The target is glutamate 5-kinase from an unclassified member of the Syntrophaceae; the sequence used may be a single domain of the enzyme.

Target sequence: MGTLFIPMAECLSSREYWIAFTLRSRGKLFIDDGARKAILENGKSLLPSGIERVEGEFAVGDPVLVIGSDGKAVAKGLVNYNAQELHKIQGLKSSKIEQVLGYKHYDEVIHRDNMAVQKGQKTRG

The site on the target combines helical residues (S14, R15, W18, I19), strand residues (G61, D62, L78, V79) and loop residues (L23, A59, V60, N80, Y106, H111, D113, N114). The binder is a nanobody (VHH) of 113 residues.

Starting design: DVQLVESGGGLVQPGGSLRLSCAASESIFRILLMAWYRQGPGEQRELVAVITLSGITDYADSVKGRFTISRDNAKNMVYLLMSNLRPEDTAVYYCNRLGKGPWGQGTQVTVSS

Folding the sequences together gives this model.
């Protein structure tokens, strides 16, 4: 099982490079195949509905690894919700967040602007 | 759409200290990454320090051990505490969302005897 994230450095923006290489992951988010494709193929943000399992202890803004259905790292990104919040909303549509948490600050668990995607795993379209 | 206003620059002697401030026009609780950059005379703007919402920090090698970035989310402020200043730290300092969004006017720091 590969939990190490090593994107090609020359293909990254400065922000993406900093996320990918400077921050040590504080946890893992295991995602379904649909979310994996959306992230790799369409550059989309990670929504709660795509999350199957949450591991680790982390605060809002902490870096986590995003693990695909094949067990490989898909991305590293900064979370908009802490681990406890994610345990409660994983698998749910973003429209259900306020109902479950009593508040909603974000639709996305990880916004695409705060995500470094593994370049060697991008599918060819 | 978040305006950032830098202040606290000035003239200081080598070995001195200075604290820069960055005031945000909006709450920074939702801004996951804040950074300080600097641009010396005739030089490119360079990243100096980064801080995450939770307080994880990183620094350019040239300032490690001398500079400290911090943020006060309740006051919508980001700070850069600069210690043991050197002439090569002379620059205009900018607060930014790590390359995202507009740049402010910056605040001048001049280190000279």
């Amino acid at each position: 099982m590969g939990t190490l994230f090593i994107p090609m450095a020359e293909c990254l923006s400065s922000r993406e490079y900093w996320i990918a290489f400077t921050l040590r992951s504080r946890g893992k988010l295991f995602i379904d195949d649909g979310a994996r494709k959306a992230i790799l193929e369409n550059g989309k943000s990670l929504l709660p509905s795509g999350i199957e399992r949450v591991e680790g202890e982390f605060a809002v803004g902490d870096p986590v690894l995003v693990i695909g259905s094949d067990g490989k790292a898909v991305a590293k990104g900064l979370v908009n919700y802490n681990a406890q919040e994610l345990h409660k909303i994983q698998g749910l549509k973003s429209s259900k967040i306020e109902q479950v948490l009593g508040y909603k600050h974000y639709d996305e668990v990880i916004h695409r602007d705060n995500m470094a995607v593994q370049k060697g795993q991008k599918t060819r379209g | 759409d978040v305006q950032l206003v830098e202040s606290g620059g000035g003239l200081v002697q080598p070995g001195g200290s200075l604290r820069l401030s960055c005031a945000a026009s909006e709450s920074i609780f939702r801004i996951l990454l804040m950074a300080w950059y600097r641009q010396g005379p005739g030089e490119q703007r360079e990243l100096v320090a980064v801080i995450t919402l939770s307080g994880i920090t990183d620094y350019a090698d040239s300032v490690k051990g001398r500079f400290t970035i911090s943020r006060d989310n309740a006051k919508n402020m980001v700070y850069l505490l600069m210690s043991n200043l050197r002439p090569e730290d002379t620059a205009v300092y900018y607060c930014n969302r790590l390359g995202k969004g507009p740049w402010g006017q910056g605040t001048q720091v001049t280190v000279s005897s």

Numbering is sequential along each chain and follows no antibody scheme. None of these binders has been made or assayed, so structures and outcomes alike are computed. Each round modifies the incumbent, the best design so far.

## Round 1: L32->F, T52->Y, K100->Y

When L32->F, T52->Y and K100->Y enter the starting design, predicted binding is greatly weakened. Originally, binder L32 rests on target G61 and L78, T52 on target W18, and K100 on target R15 and D113, forming a salt bridge with the latter. The variant cannot be placed reliably. Crowding by the rings or loss of the bridge could be responsible, and the starting design stays.

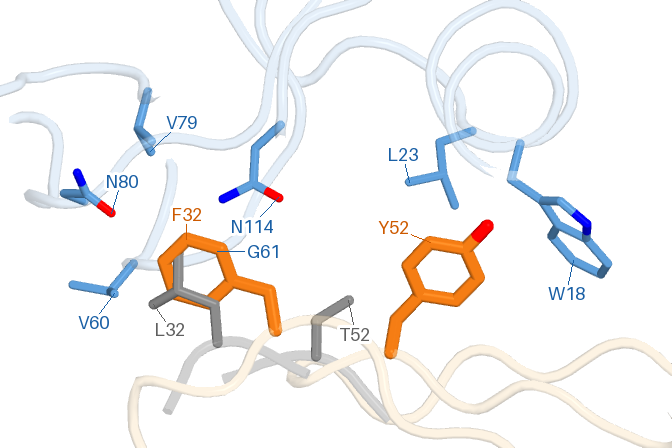
L32->F and T52->Y, with old side chains gray, new ones orange, and target residues including W18, V60 and G61 blue. Only one of the repeated predictions is pictured each time, with dashes for its possible hydrogen bonds; the text follows the consensus of the predictions, so the two can differ.

## Round 2: L33->R

For the L33->R variant, the modelled strength of binding shrinks sharply. Binder L33 lies against target W18 and L78, whereas the arginine variant finds no dependable binding position. A long, charged side chain probably suits this hydrophobic patch poorly, and leucine is kept.

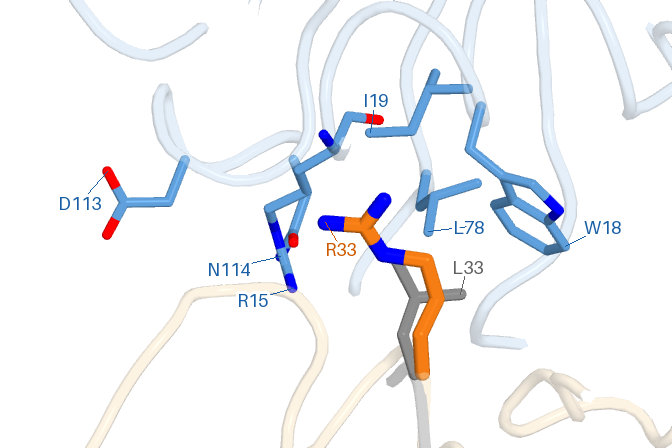
L33->R laid onto the incumbent's pose, near target R15, W18, I19 and L78.

## Round 3: V50->Y

All told, the V50->Y variant is predicted to bind far more weakly. The compact binder V50 touches target W18; with tyrosine, the arrangement of the complex becomes uncertain. There may be too little room for a ring here. Valine stays.

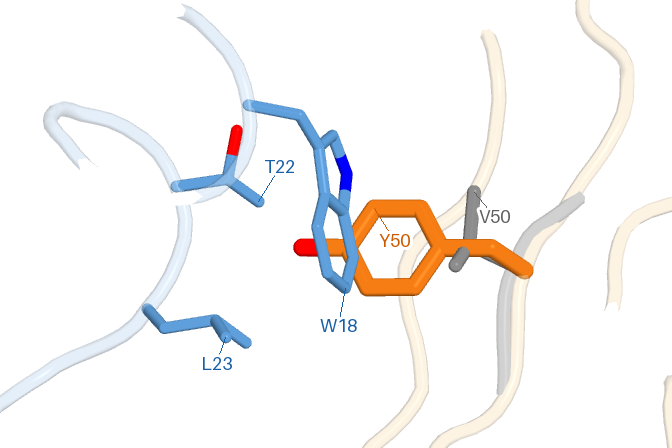
V50->Y superimposed on the incumbent's pose, beside target W18, T22 and L23.

## Round 4: D58->N

When D58->N is introduced, computed binding is left essentially unchanged. Both side chains lie against target W18 and T22. Asparagine keeps the shape of aspartate while removing its charge, which suggests that the charge matters little here. The substitution is not carried forward.

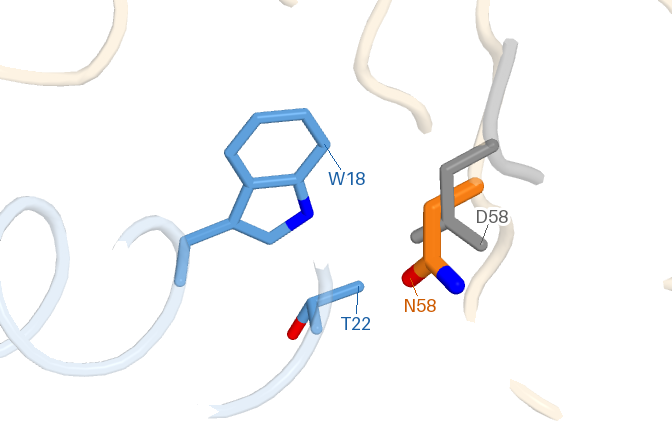
D58->N beside target W18 and T22.

## Round 5: R30->F, I56->L, K100->Y

With R30->F, I56->L and K100->Y, expected binding strength drops steeply. In the incumbent, R30 meets target H105 and Y106, I56 meets target R26, and K100 pairs with target D113. The variant has no trustworthy pose and is dropped. It shares K100->Y with round 1, hinting that the salt bridge matters, but neither round isolates that change.

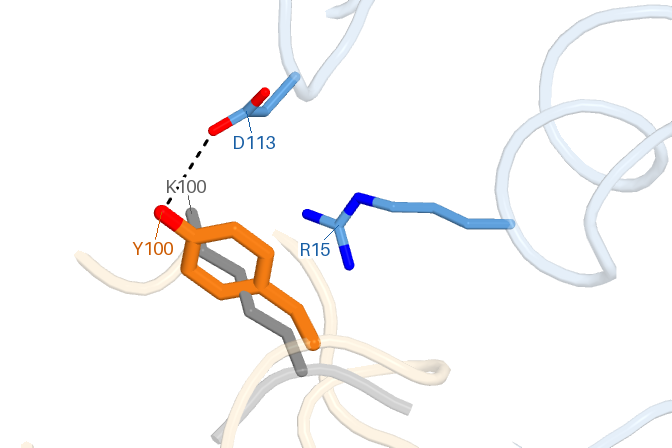
K100->Y with target R15 and D113.

## Round 6: S54->M

The S54->M variant is modelled as binding much more weakly. The hydroxyl of binder S54 forms a hydrogen bond to target D62. Methionine cannot donate that bond and needs more space, either of which could explain why no convincing complex emerges. The incumbent stands.

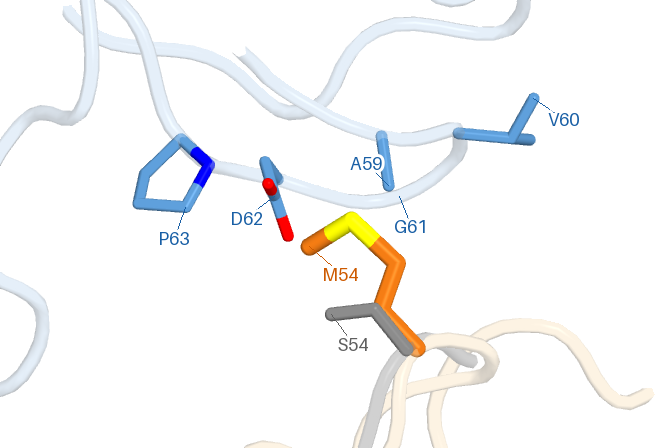
S54->M placed on the incumbent's pose, near target V60, G61 and D62.

## Round 7: F29->A, D58->W

When F29->A and D58->W are introduced, predicted binding improves. Binder F29 only grazes target Y106, and A29 has no consistent contact. Binder W58 lies on target W18 and T22, as the aspartate does. The indole may offer broader nonpolar packing, or removing the phenyl ring may ease the fit of CDR1; the effects cannot be separated. Both substitutions pass into the new incumbent.

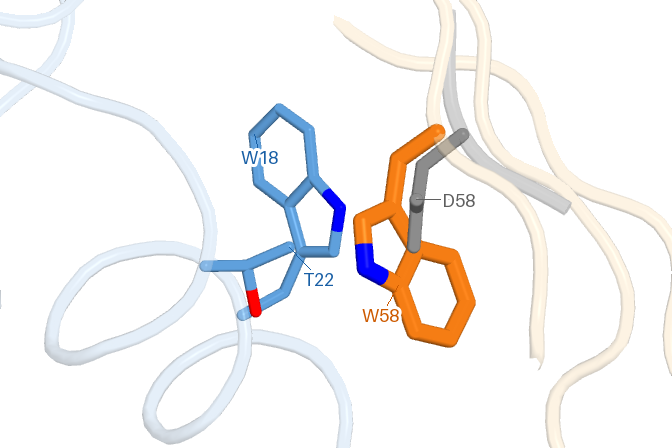
D58->W next to target W18 and T22.

## Round 8: T52->D, L98->Q

For the variant with T52->D and L98->Q, computed binding strength falls a long way. In the incumbent, T52 brushes target W18, L23 and G61, while L98 sits against target R15 and W18. The variant's placement is unresolved, plausibly because both changes put strongly polar groups beside the tryptophan. Neither is kept.

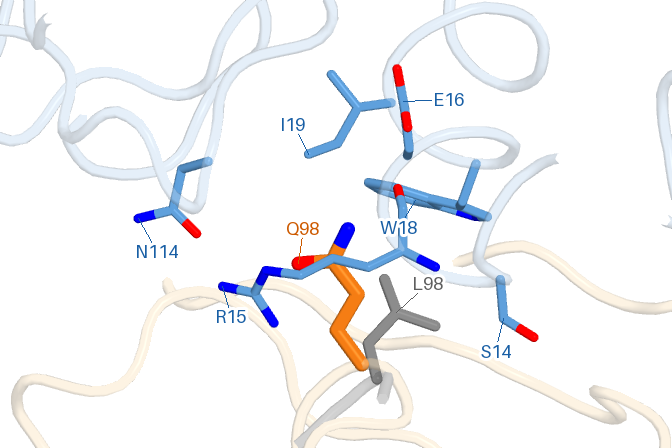
L98->Q overlaid on the incumbent's pose, with target S14, R15, W18 and I19.

## Round 9: I56->N, L98->I, K100->P

All told, the variant with I56->N, L98->I and K100->P is expected to bind far more weakly. Beforehand, binder I56 contacts target L23 and R26, L98 contacts target R15 and W18, and K100 bridges to target D113 despite the nearby positive charge of target R15. No reliable complex results. Proline removes that repulsion but also the bridge, and may distort CDR3, though the other changes could contribute. The incumbent remains.

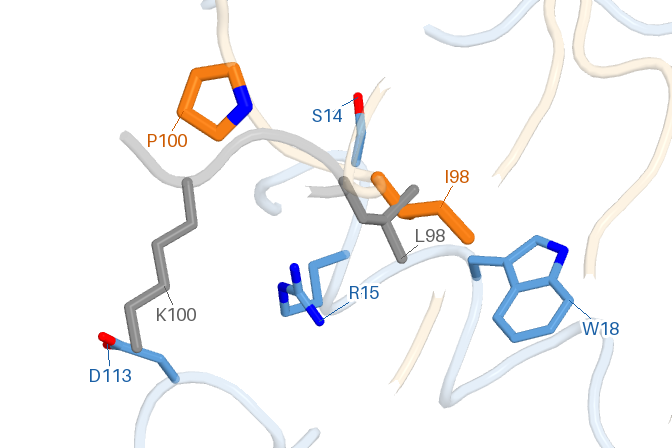
L98->I and K100->P near target S14, R15, W18 and D113.

## Round 10: V50->N, L53->F

When V50->N and L53->F enter the incumbent, modelled binding is weakened. Binder position 50 still meets target W18, and position 53 still meets target V60. Binder R30 even gains contact with target V60 and a hydrogen bond to the backbone of target N80. The contacts do not explain the decline, although an amide may be a poorer neighbour for tryptophan than valine is. The pair is discarded.

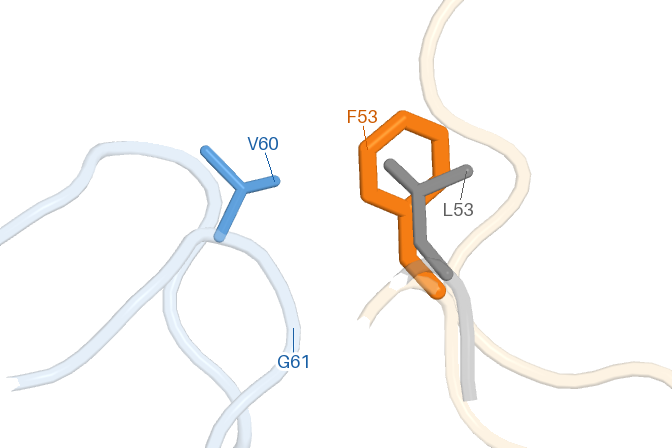
L53->F beside target V60 and G61.

## Round 11: R30->V, I56->Y

With R30->V and I56->Y, predicted binding strength persists at about the same level. Binder R30 hydrogen-bonds to target H105 and lies against it and Y106, whereas valine only skims target Y106. Binder Y56 keeps target L23, exchanges target R26 for W18, and hydrogen-bonds to the backbone of target T22. Binder L53 loses touch with target V60. Gains and losses may cancel, and the incumbent is unchanged.

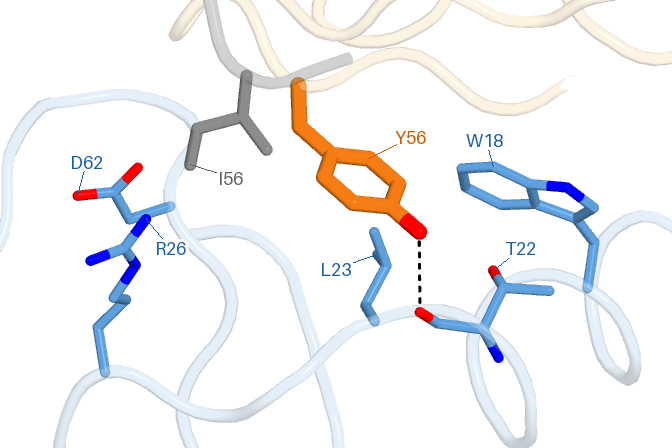
I56->Y among target W18, T22, L23 and R26.

## Round 12: S27->Y, S54->N, R97->F

Overall, the variant with S27->Y, S54->N and R97->F is computed to bind more strongly. Binder Y27 settles on target Y106, where serine has no lasting contact. Binder N54 preserves the hydrogen bond to target D62 and adds another to the backbone of target V60. Binder position 97 bonds to target R15 through its backbone both before and after.

Contacts also shift along CDR1. Binder A29 now meets target H111 and bonds through its backbone to target N114, while binder R30 leaves target H105 and Y106 and uses its backbone to bond to target R15. This wider network probably helps, but no single substitution can be credited. All three are carried forward.

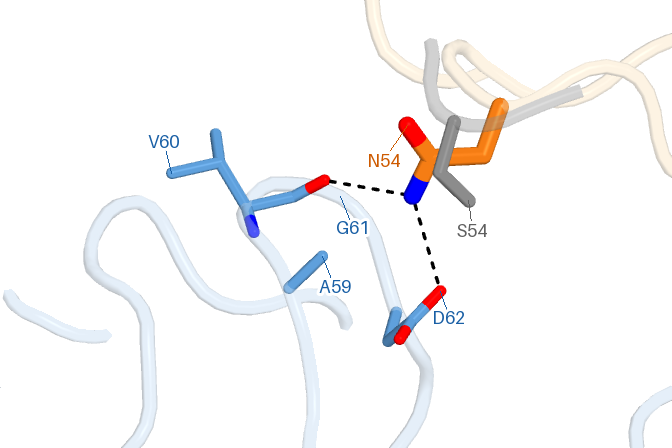
S54->N with target A59, V60, G61 and D62.

## Round 13: Y27->S, A29->F

When Y27->S and A29->F restore the original residues, predicted binding is weakened. Neither restored residue holds a steady contact, so their links to target Y106, H111 and N114 disappear. Binder R30 returns to target Y106, giving up its backbone bond to target R15 and a salt bridge to target D113. Binder Y27 and A29, taken as a pair, appear to support the newer CDR1 arrangement, and both stay.

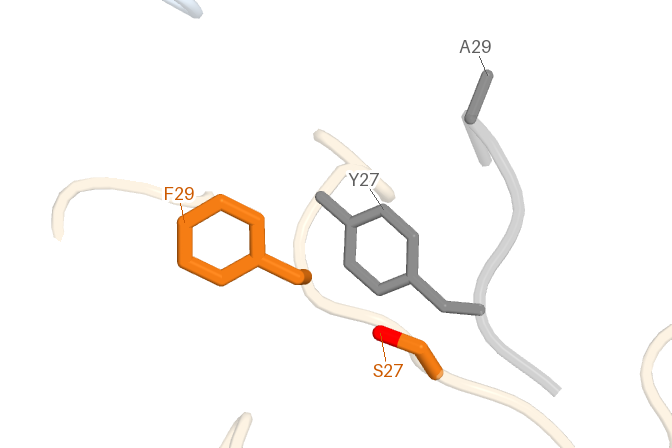
Y27->S and A29->F, with the old binder laid onto the new pose and no target residue close enough to draw.

## Round 14: L33->E

For the L33->E variant, expected binding strength shrinks drastically. The incumbent's L33 nestles among target R15, W18, I19 and L78, with its backbone bonded to that arginine. The glutamate variant has no well-defined pose. Since arginine fares similarly in round 2, burying either charge here seems costly. Leucine is retained.

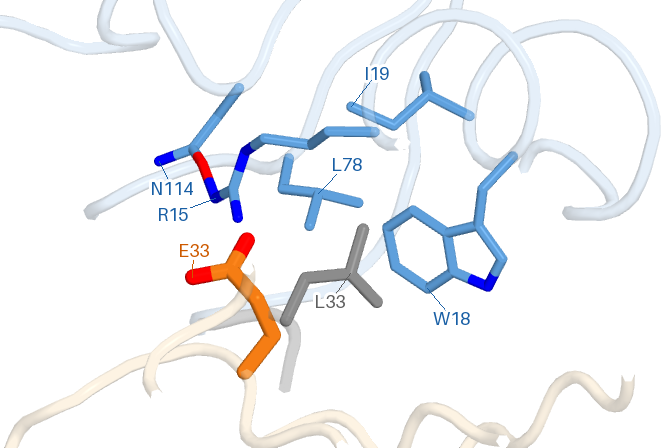
L33->E among target R15, W18, I19 and L78.

## Round 15: T52->I, L53->S

All told, the variant with T52->I and L53->S is predicted to bind much more weakly. Binder T52 leans on target W18 and L53 on target V60, but the new contacts cannot be assigned with confidence. Serine may sacrifice hydrophobic packing, while isoleucine may crowd the tryptophan. Neither is adopted.

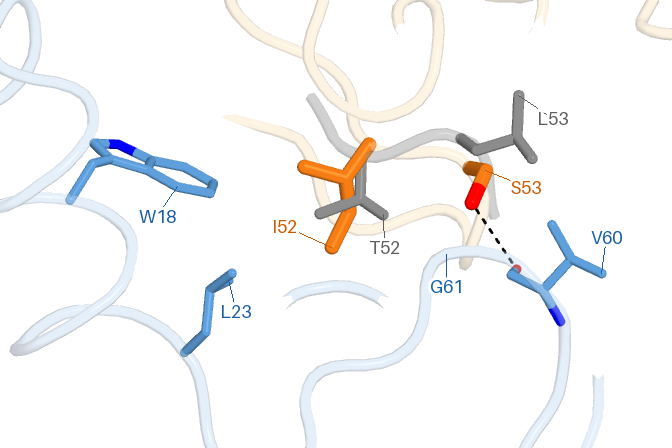
T52->I and L53->S near target W18, L23, V60 and G61.

## Round 16: I28->D

When I28->D is introduced, modelled binding improves. Both isoleucine and aspartate make only glancing contact with target Y106. Nearby, binder R30 gains packing against target R15 but loses its salt bridge to target D113. These contacts give no clear reason for the gain. The variant becomes the incumbent.

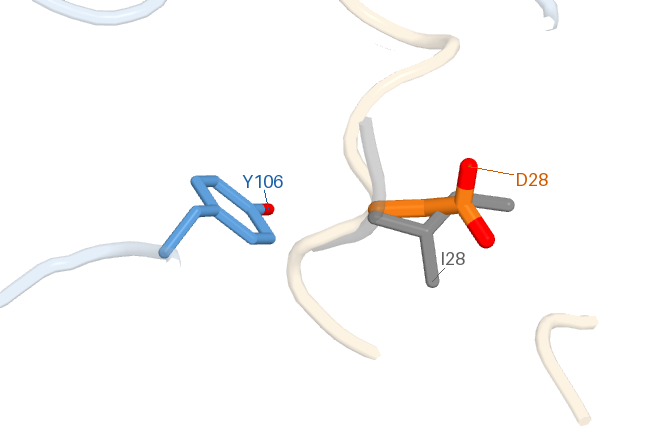
I28->D beside target Y106.

## The resulting design

The best design overall is the round 16 variant, carrying S27->Y, I28->D, F29->A, S54->N, D58->W and R97->F. It is predicted to bind far better than the starting design, and its interface is modelled with confidence.

Final sequence: DVQLVESGGGLVQPGGSLRLSCAASEYDARILLMAWYRQGPGEQRELVAVITLNGITWYADSVKGRFTISRDNAKNMVYLLMSNLRPEDTAVYYCNFLGKGPWGQGTQVTVSS

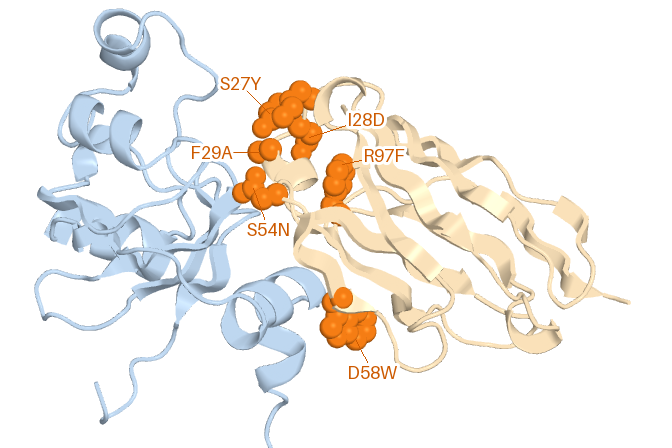
The whole final complex, with the target pale blue, the binder pale orange and side chains that differ from the start as orange spheres.

## What this target wants

The predictions favor a largely hydrophobic core of modest-sized side chains. Binder L33, V50, T52 and L98 gather around target W18, while binder L32 and L53 cover target L78, G61 and V60. Around this core, they favor a small hydrogen-bond donor at binder position 54 facing target D62 and, less certainly, lysine at binder position 100 facing target D113. Target R15 is held by the backbone of binder residues 30, 33, 97 and 98, so loop shape probably matters too.

In CDR1, the favored combination is Y27 against target Y106, a small A29 near target H111 and N114, and D28, whose benefit is unexplained. Binder W58 and F97 belong to the best design, but neither is tested alone, and W58 is not among its main contacts.

The clearest things to avoid, on these predictions, are a charge of either sign at binder position 33, tyrosine at 50 and methionine at 54. Combined substitutions also argue for caution in replacing binder L32, T52, L53, L98 or K100.